Variants of a helical minibinder against a histidine phosphatase family protein

Our target is a histidine phosphatase family protein from Microbacteriaceae, or possibly one domain of it: MTQLTLVRHGQTDWNAARRIQGASDIPLNDTGRSQARAAARILGEREWDAVVASPLQRAYETGAVIARGLGLDEPLVVPGLAERAYGEAEGMTADDLRALFPGGIEGERIPGCETRAEVVARATEALLEVAERFPDQRVIVATHGAVIGSLLRALSEDALPPQGITVGNGSRHDFAIVDGALRIVAFDDSGDVVVVDADLDDVLSPTAP

We start from this minibinder of 73 residues: MSELDREFEEFMQKLDPIMPESIEKFMELAREYFRSQGVELSEEMEADLLFGFQMALVKVIKELRAEYEKLKQ

Predicted complex (target, then binder):
């Protein structure tokens, strides 16, 4: 059984500005680097074998800070762990989206935007491949809010995350591969000091007039 | 947030409400024009016009934010 702890990357300037990032390669800011160091200290209370990360720099750097803090090798890059692409919505705020797309991301024609189902499929495949590479090991996975949120929804039949709870920057969520299937072990709703909702789709979609 | 950042966000907050108003006026004028020519727009044509106008406004918003990022640096 491979144990997987998924960590949402630290803050970026676009998180602070409430701008949708998706596949746009925005770097961590100073707060984000501090959040990564704090995550490393908390994770250091447990034993780990490896760090893997999304190819996007905000997640990779979060993973690298954690790996250095724990004395582990640099993260292995896993492309399937990249954030949900939001295509033409990238760079927009929630207000921009409500003004231009009253049906929200899920109800509108937005070129280049992935579905939640597409994210779940590629992220699950990626995590199964990580488990094959690190059998019976404890692996830290630096990734993104929509990836974590979509996996929680899919594996819990929409029961998680609970209403009003977000996947915060630096939050940690325990999964495991059991008999070739991904399962939720623990959900951590502890946010960091930065209020950026961890489930971008829920924040941007539900306030349509 | 710097003073420059605050001023830009205040500008954007004033600009964002104009977008739904312009969308509504564009669609209203389009329907009016074609009706004056004896044509009721199909649901498909209305969706395509709305989409095209939305994409134009997306480009404007992105250009404004990109130009602001250059100004900061």
């Amino acid at each position: 059984m491979t144990q997987l702890t998924l960590v949402r990357h630290g803050q970026t300037d676009w998180n602070a500005a409430r701008r949708i990032q998706g596949a746009s390669d925005i770097p961590l800011n100073d707060t984000g680097r501090s959040q990564a160091r704090a995550a490393a200290r908390i994770l250091g209370e447990r034993e780990w074998d490896a760090v893997v990360a999304s190819p996007l720099q905000r997640a990779y750097e979060t993973g690298a800070v954690i790996a250095r803090g724990l004395g582990l090798d640099e993260p292995l890059v896993v492309p399937g762990l990249a954030e949900r692409a939001y295509g033409e919505a990238e760079g927009m705020t929630a207000d921009d989206l409500r003004a231009l797309f009253p049906g929200g991301i899920e109800g509108e024609r937005i070129p280049g935007c992935e579905t939640r189902a597409e994210v779940v499929a590629r992220a699950t495949e990626a995590l199964l491949e990580v488990a094959e590479r690190f059998p019976d090991q404890r692996v830290i996975v630096a990734t993104h809010g929509a990836v974590i949120g979509s996996l929680l929804r899919a594996l819990s039949e929409d029961a998680l995350p609970p209403q009003g709870i977000t996947v915060g920057n630096g939050s940690r969520h325990d999964f495991a591969i059991v008999d070739g299937a991904l399962r939720i072990v623990a959900f951590d709703d502890s946010g960091d000091v930065v209020v950026v909702d961890a489930d971008l789709d829920d924040v941007l979609s539900p306030t349509a007039p | 947030m710097s003073e420059l950042d605050r001023e830009f966000e205040e500008f954007m907050q004033k600009l964002d409400p104009i977008m739904p108003e312009s969308i509504e006026k564009f669609m209203e004028l389009a329907r009016e024009y074609f009706r004056s020519q004896g044509v009721e727009l199909s649901e498909e044509m209305e969706a395509d016009l709305l989409f095209g106008f939305q994409m134009a406004l997306v480009k404007v918003i992105k250009e404004l934010r990109a130009e602001y990022e250059k100004l900061k640096q």

Let us begin with the site. A target helix presents two acidic residues, Asp95 and Asp96, followed by the nonpolar Ala99 and Leu100. Nearby loops extend the nonpolar surface with Met92, Phe101 and Pro111, and add the charges of Glu88 and Arg109. The binder's first helix meets the target helix, while its second reaches both that helix and the loops.

Every structure and binding effect we discuss is a computed prediction, and none comes from a laboratory measurement. Each variant is made from the best design so far, which we call the reference, and is compared with it.

1. The Arg65 to Ile variant shows far poorer predicted binding. In the starting design, Arg65 on the binder's second helix forms a salt bridge with target Asp96, although it also lies near the like charge of target Arg19. With isoleucine there, the binder cannot be placed reliably on the target. Pairing with the acid seems to be worth more than any repulsion costs, and we keep arginine.

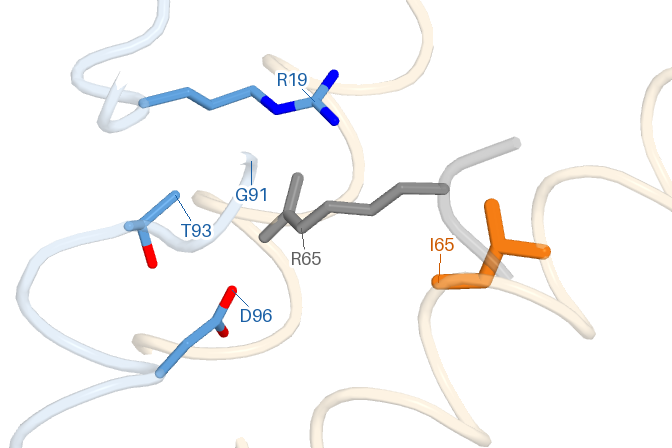
Binder Arg65 to Ile is laid onto the reference pose, with the old side chain gray, the new one orange, and target Arg19, Gly91, Thr93 and Asp96 blue. In every panel, a dashed line is a polar contact in that particular model; some don't hold up in repeat predictions, and the text doesn't count them.

2. With Lys62 to Tyr in place, the target is predicted to be engaged far worse than by the reference. Lys62, also on the binder's second helix, rests against target Glu88, pairs with its charge and hydrogen-bonds to its backbone. The variant yields no dependable bound structure. A rigid, neutral ring is probably a poor substitute for a flexible chain ending in a positive charge, so lysine stays.

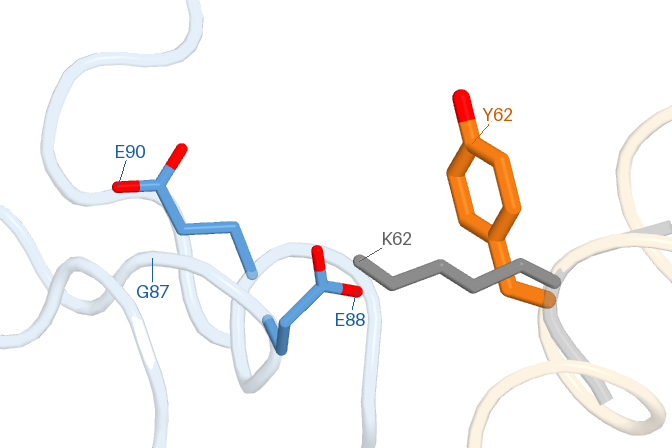
Binder Lys62 to Tyr is overlaid on the reference pose beside target Gly87, Glu88 and Glu90.

3. The Phe51 to Ile variant is expected to engage the target much less strongly than the reference does. From the binder's second helix, Phe51 lies against target Arg109 and Pro111, both good partners for a flat aromatic face. Isoleucine leaves the binder's position uncertain. It too is hydrophobic, which suggests that the reach and shape of the ring matter here. We keep phenylalanine.

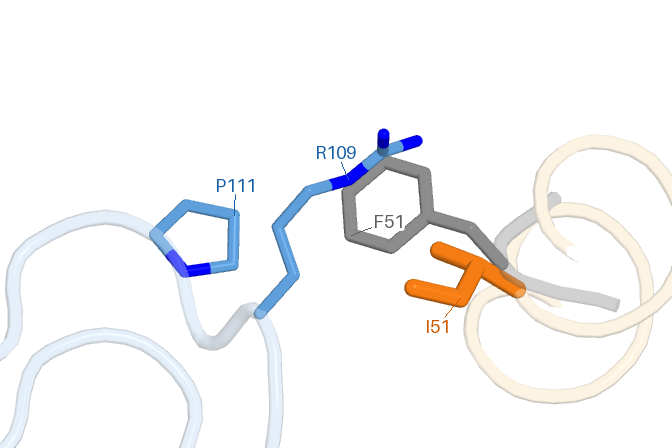
Binder Phe51 to Ile is shown in the reference pose with target Arg109 and Pro111.

4. The Leu57 to Ile variant shows essentially unchanged binding in the prediction. This second-helix position touches target Leu100 before and after the replacement. The two side chains are equal in size and differ in where they branch, a difference this contact apparently tolerates. With nothing gained, we stay with leucine.

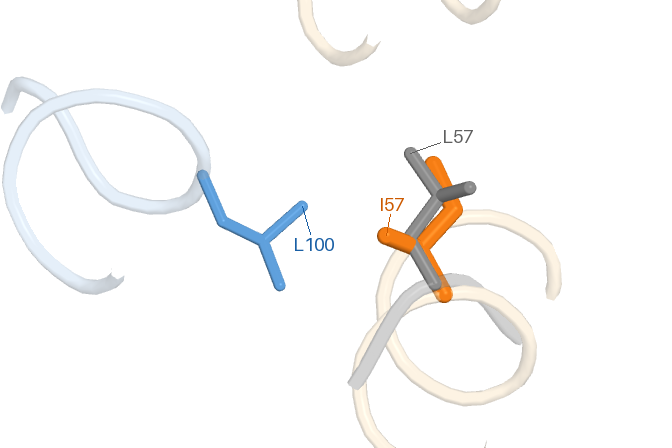
Binder Leu57 to Ile appears next to target Leu100.

5. With Lys62 to Ala in place, modelled engagement of the target is far worse than for the reference. Alanine has neither the charge nor the hydrogen-bonding tip that lysine offers target Glu88, and no convincing complex emerges. Since a small side chain fares as badly as the bulky tyrosine, crowding alone is an unlikely explanation. Both results point to the loss of lysine's own interactions, and we retain it.

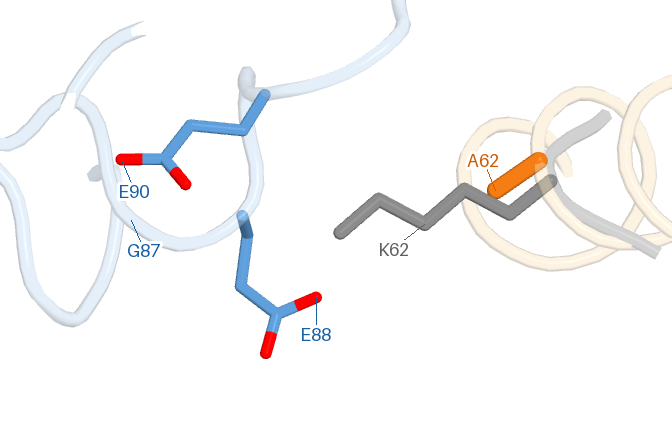
Binder Lys62 to Ala is laid onto the reference pose near target Gly87, Glu88 and Glu90.

6. The Met19 to Ile variant is predicted to engage the target more strongly than the reference does. Here on the binder's first helix, either residue sits against target Ala99 and Leu100. The visible difference lies elsewhere, as binder Val58 now also reaches target Leu100. The stiffer, branched isoleucine may help the helices settle around that leucine. This variant becomes our reference.

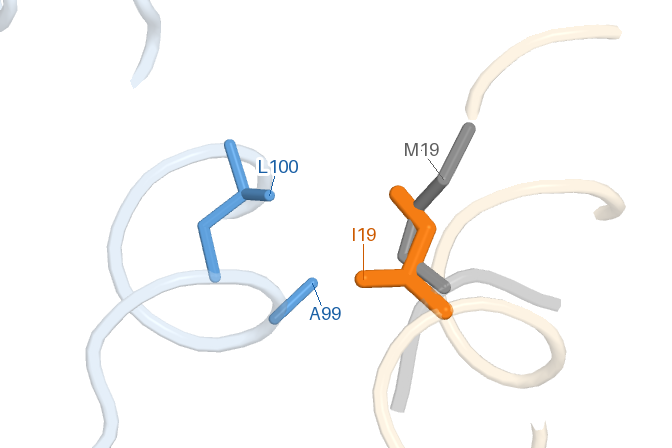
Binder Met19 to Ile is shown with target Ala99 and Leu100.

7. The Arg65 to Lys variant shows about the same computed binding as the reference. Lysine preserves the salt bridge to target Asp96, remains near target Arg19 and adds a contact with target Gly91. Set beside the isoleucine result, this suggests that positive charge is the important property at this position. The reference keeps its arginine.

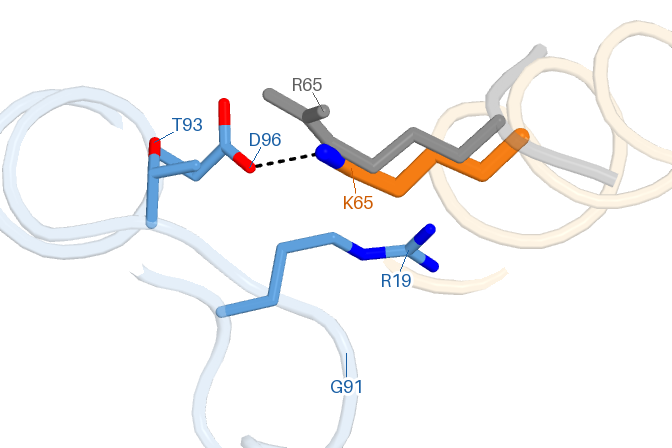
Binder Arg65 to Lys appears among target Arg19, Gly91, Thr93 and Asp96.

8. With Ile19 to Pro in place, the target is expected to be engaged far worse than by the reference. Isoleucine nestles against target Ala99 and Leu100, whereas the proline variant has no trustworthy placement. Proline lacks the backbone amide hydrogen that a helix uses for hydrogen bonding, so it may distort this part of the binder as well as alter the packing. We carry Ile19 forward.

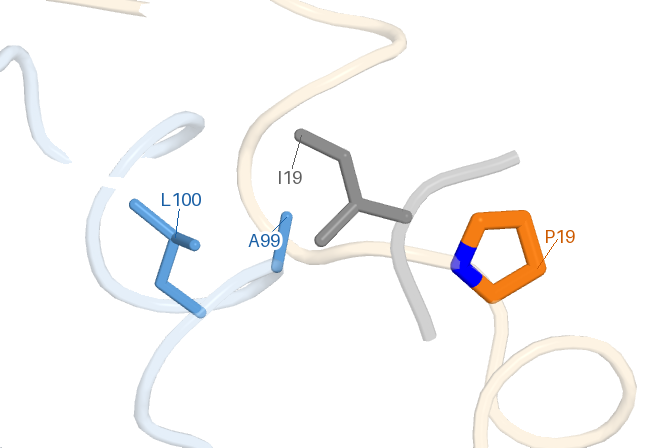
Binder Ile19 to Pro is overlaid on the reference pose with target Ala99 and Leu100.

9. The Asp16 to Tyr variant engages the target more strongly than the reference does, according to the prediction. Asp16, on the binder's first helix, touches target Asp95 and Ala99, but brings its negative charge close to target Asp95 and Asp96. Tyrosine lies against all three and hydrogen-bonds to Asp96. Meanwhile, binder Gln13 gains a hydrogen bond to target Asp95, and binder Arg65 is no longer close to target Arg19. Relief of repulsion and the added contacts plausibly both help, and Tyr16 joins the reference.

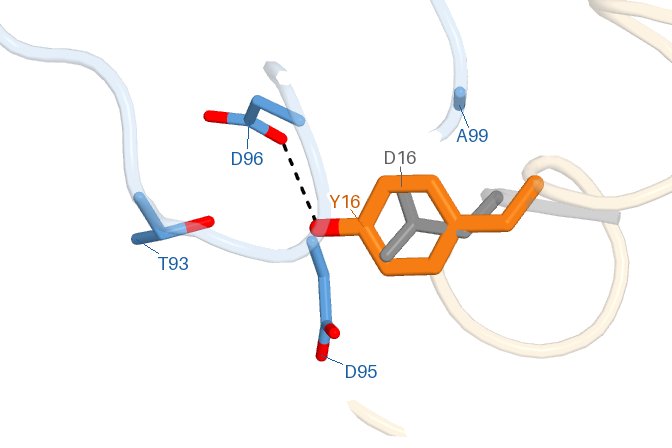
Binder Asp16 to Tyr is shown beside target Thr93, Asp95, Asp96 and Ala99.

10. The Met55 to Ser variant shows poorer predicted binding. Methionine extends from the binder's second helix to target Phe101 and Pro111, while serine makes no lasting contact with the target. A short, polar side chain presumably leaves this nonpolar patch uncovered, so we keep methionine.

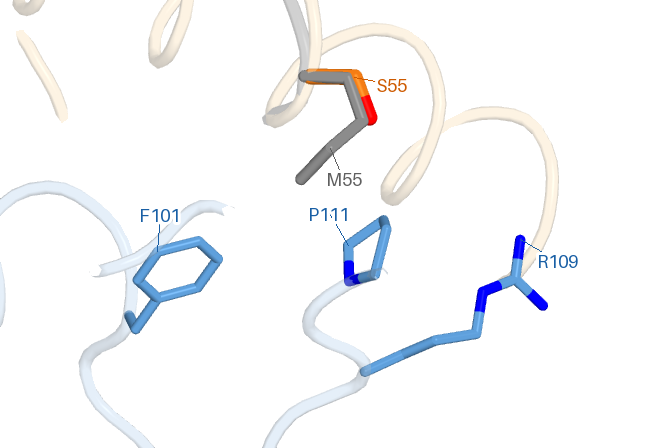
Binder Met55 to Ser appears with target Phe101, Arg109 and Pro111.

11. With Arg65 to Tyr in place, computed engagement of the target is far worse than for the reference. The replacement removes the charge that pairs with target Asp96, and the bound arrangement becomes uncertain. Tyrosine can donate a hydrogen bond, yet it fares much as isoleucine does, which strengthens the case for a positive charge here. The reference stands.

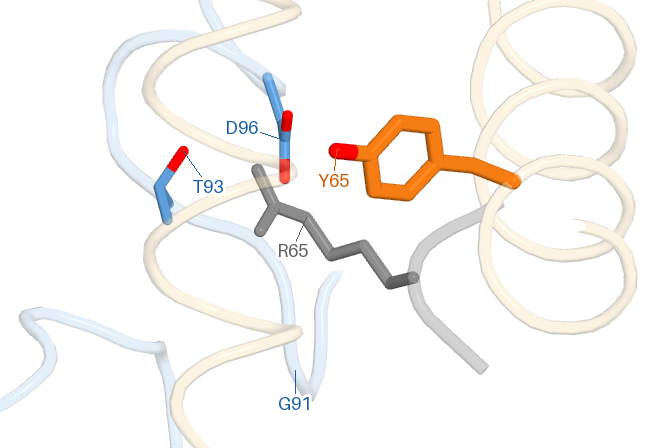
Binder Arg65 to Tyr is laid onto the reference pose beside target Gly91, Thr93 and Asp96.

12. The Ile61 to Tyr variant is predicted to engage the target about as strongly as the reference does. Ile61, on the binder's second helix, touches target Leu100. Tyrosine keeps that contact, reaches target Met92 and Asp96, and hydrogen-bonds to the latter. However, binder Arg65 loses its salt bridge to Asp96 and is again near target Arg19, while binder Glu69 loses its salt bridge to that arginine. The gains and losses appear to cancel, and we keep isoleucine.

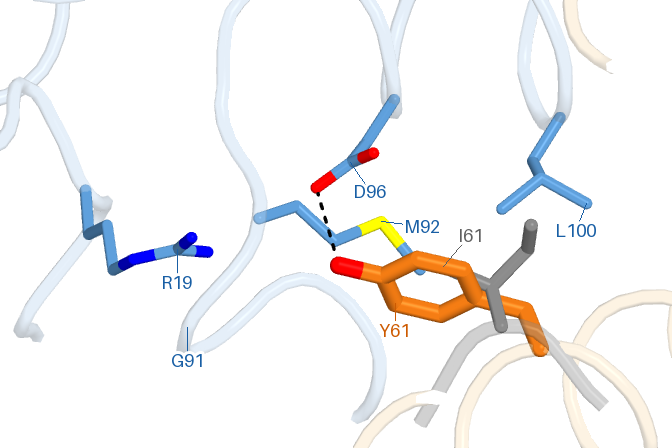
Binder Ile61 to Tyr is shown among target Arg19, Gly91, Met92, Asp96 and Leu100.

13. The Arg65 to Lys variant, now made from a reference carrying Tyr16, shows better predicted binding. Both side chains form the salt bridge with target Asp96, and the only other change is that binder Glu69 no longer pairs with target Arg19. These contacts do not explain the gain. The same replacement is neutral when the binder has Asp16, so its value may depend on Tyr16, which shares target Asp96 as a partner. We adopt Lys65.

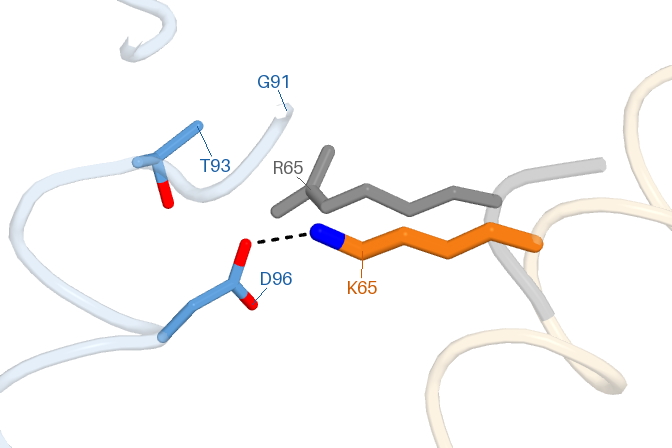
Binder Arg65 to Lys appears beside target Gly91, Thr93 and Asp96.

14. With Tyr16 to Asn in place, the target is expected to be engaged worse than by the reference. Asparagine still hydrogen-bonds to target Asp96 and touches target Ala99, but the packing against the two aspartates disappears, along with the hydrogen bond from binder Gln13 to target Asp95. Elsewhere, binder Lys62 settles against target Glu88, binder Glu69 pairs with target Arg19 again, and binder Lys65 comes near that arginine's like charge. A neutral hydrogen-bonding group thus seems to supply only part of what tyrosine offers, and we keep the ring.

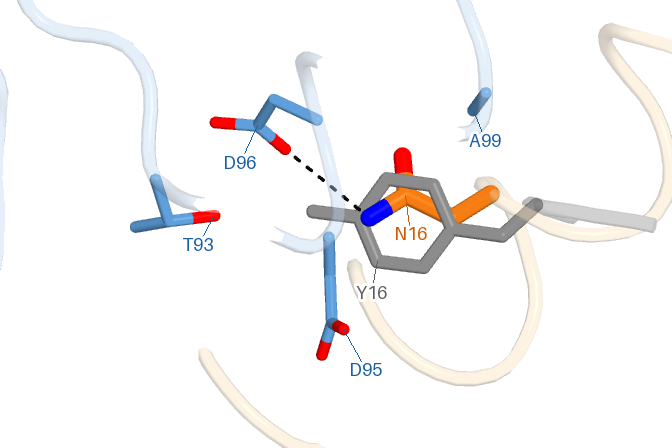
Binder Tyr16 to Asn is shown with target Thr93, Asp95, Asp96 and Ala99.

15. The Gln54 to Val variant is modelled as engaging the target far less strongly than the reference does. From the binder's second helix, Gln54 hydrogen-bonds to the backbone of target Leu100 and to target Glu108. Valine's side chain can do neither, and the variant has no well-defined position on the target. The missing bonds are a likely cause, though valine's lower preference for helices could contribute. Glutamine stays.

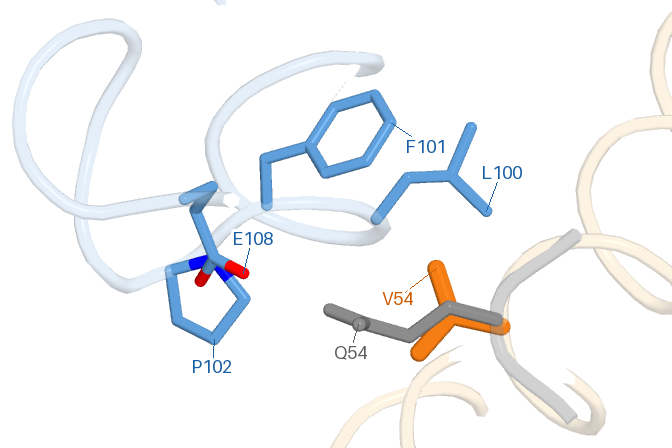
Binder Gln54 to Val is overlaid on the reference pose with target Leu100, Phe101, Pro102 and Glu108.

16. The Gln37 to Arg variant shows practically unchanged predicted binding. This position is on the binder's first helix, and neither side chain keeps up any contact with the target. The added charge probably has no partner within reach, and we leave the reference as it is.

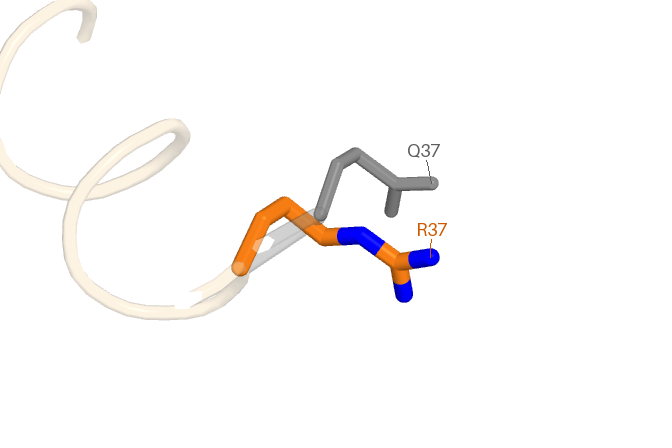
Binder Gln37 to Arg is shown with no target residue close enough to be drawn.

The best design overall is therefore variant 13, which combines Asp16 to Tyr, Met19 to Ile and Arg65 to Lys: MSELDREFEEFMQKLYPIIPESIEKFMELAREYFRSQGVELSEEMEADLLFGFQMALVKVIKELKAEYEKLKQ

It is predicted to bind far better than the starting design, and its interface is modelled with confidence.

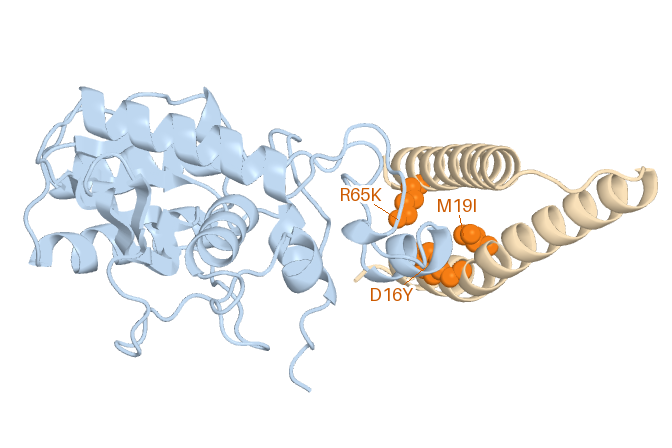
The whole final complex has the target in pale blue, the binder in pale orange, and the side chains that differ from the start as orange spheres.

So what does this target want from a binder? Over its nonpolar surface, the predictions favor well-fitting hydrophobic side chains: isoleucine at binder position 19 against target Ala99 and Leu100, an aromatic ring at 51 against target Arg109 and Pro111, and a long nonpolar chain at 55 against target Phe101 and Pro111. Binder Pro20 and Val58 add to this packing, and binder Asp48 pairs with target Arg109, although no variant tests those positions.

Around that surface, they favor specific polar partners. These are tyrosine at binder position 16 against target Asp95 and Asp96, glutamine at 54 for target Glu108 and the Leu100 backbone, and lysine at 62 for target Glu88. Position 65 calls for a positive charge facing target Asp96, preferably lysine once binder Tyr16 is present.

The predictions argue against an acid at binder position 16, proline at 19, neutral residues at 62 or 65, and giving up the ring at 51, the hydrogen bonds at 54 or the reach at 55. They tolerate the replacements tried at 37, 57 and 61, and the last of these reminds us to weigh each new contact against those its neighbors lose.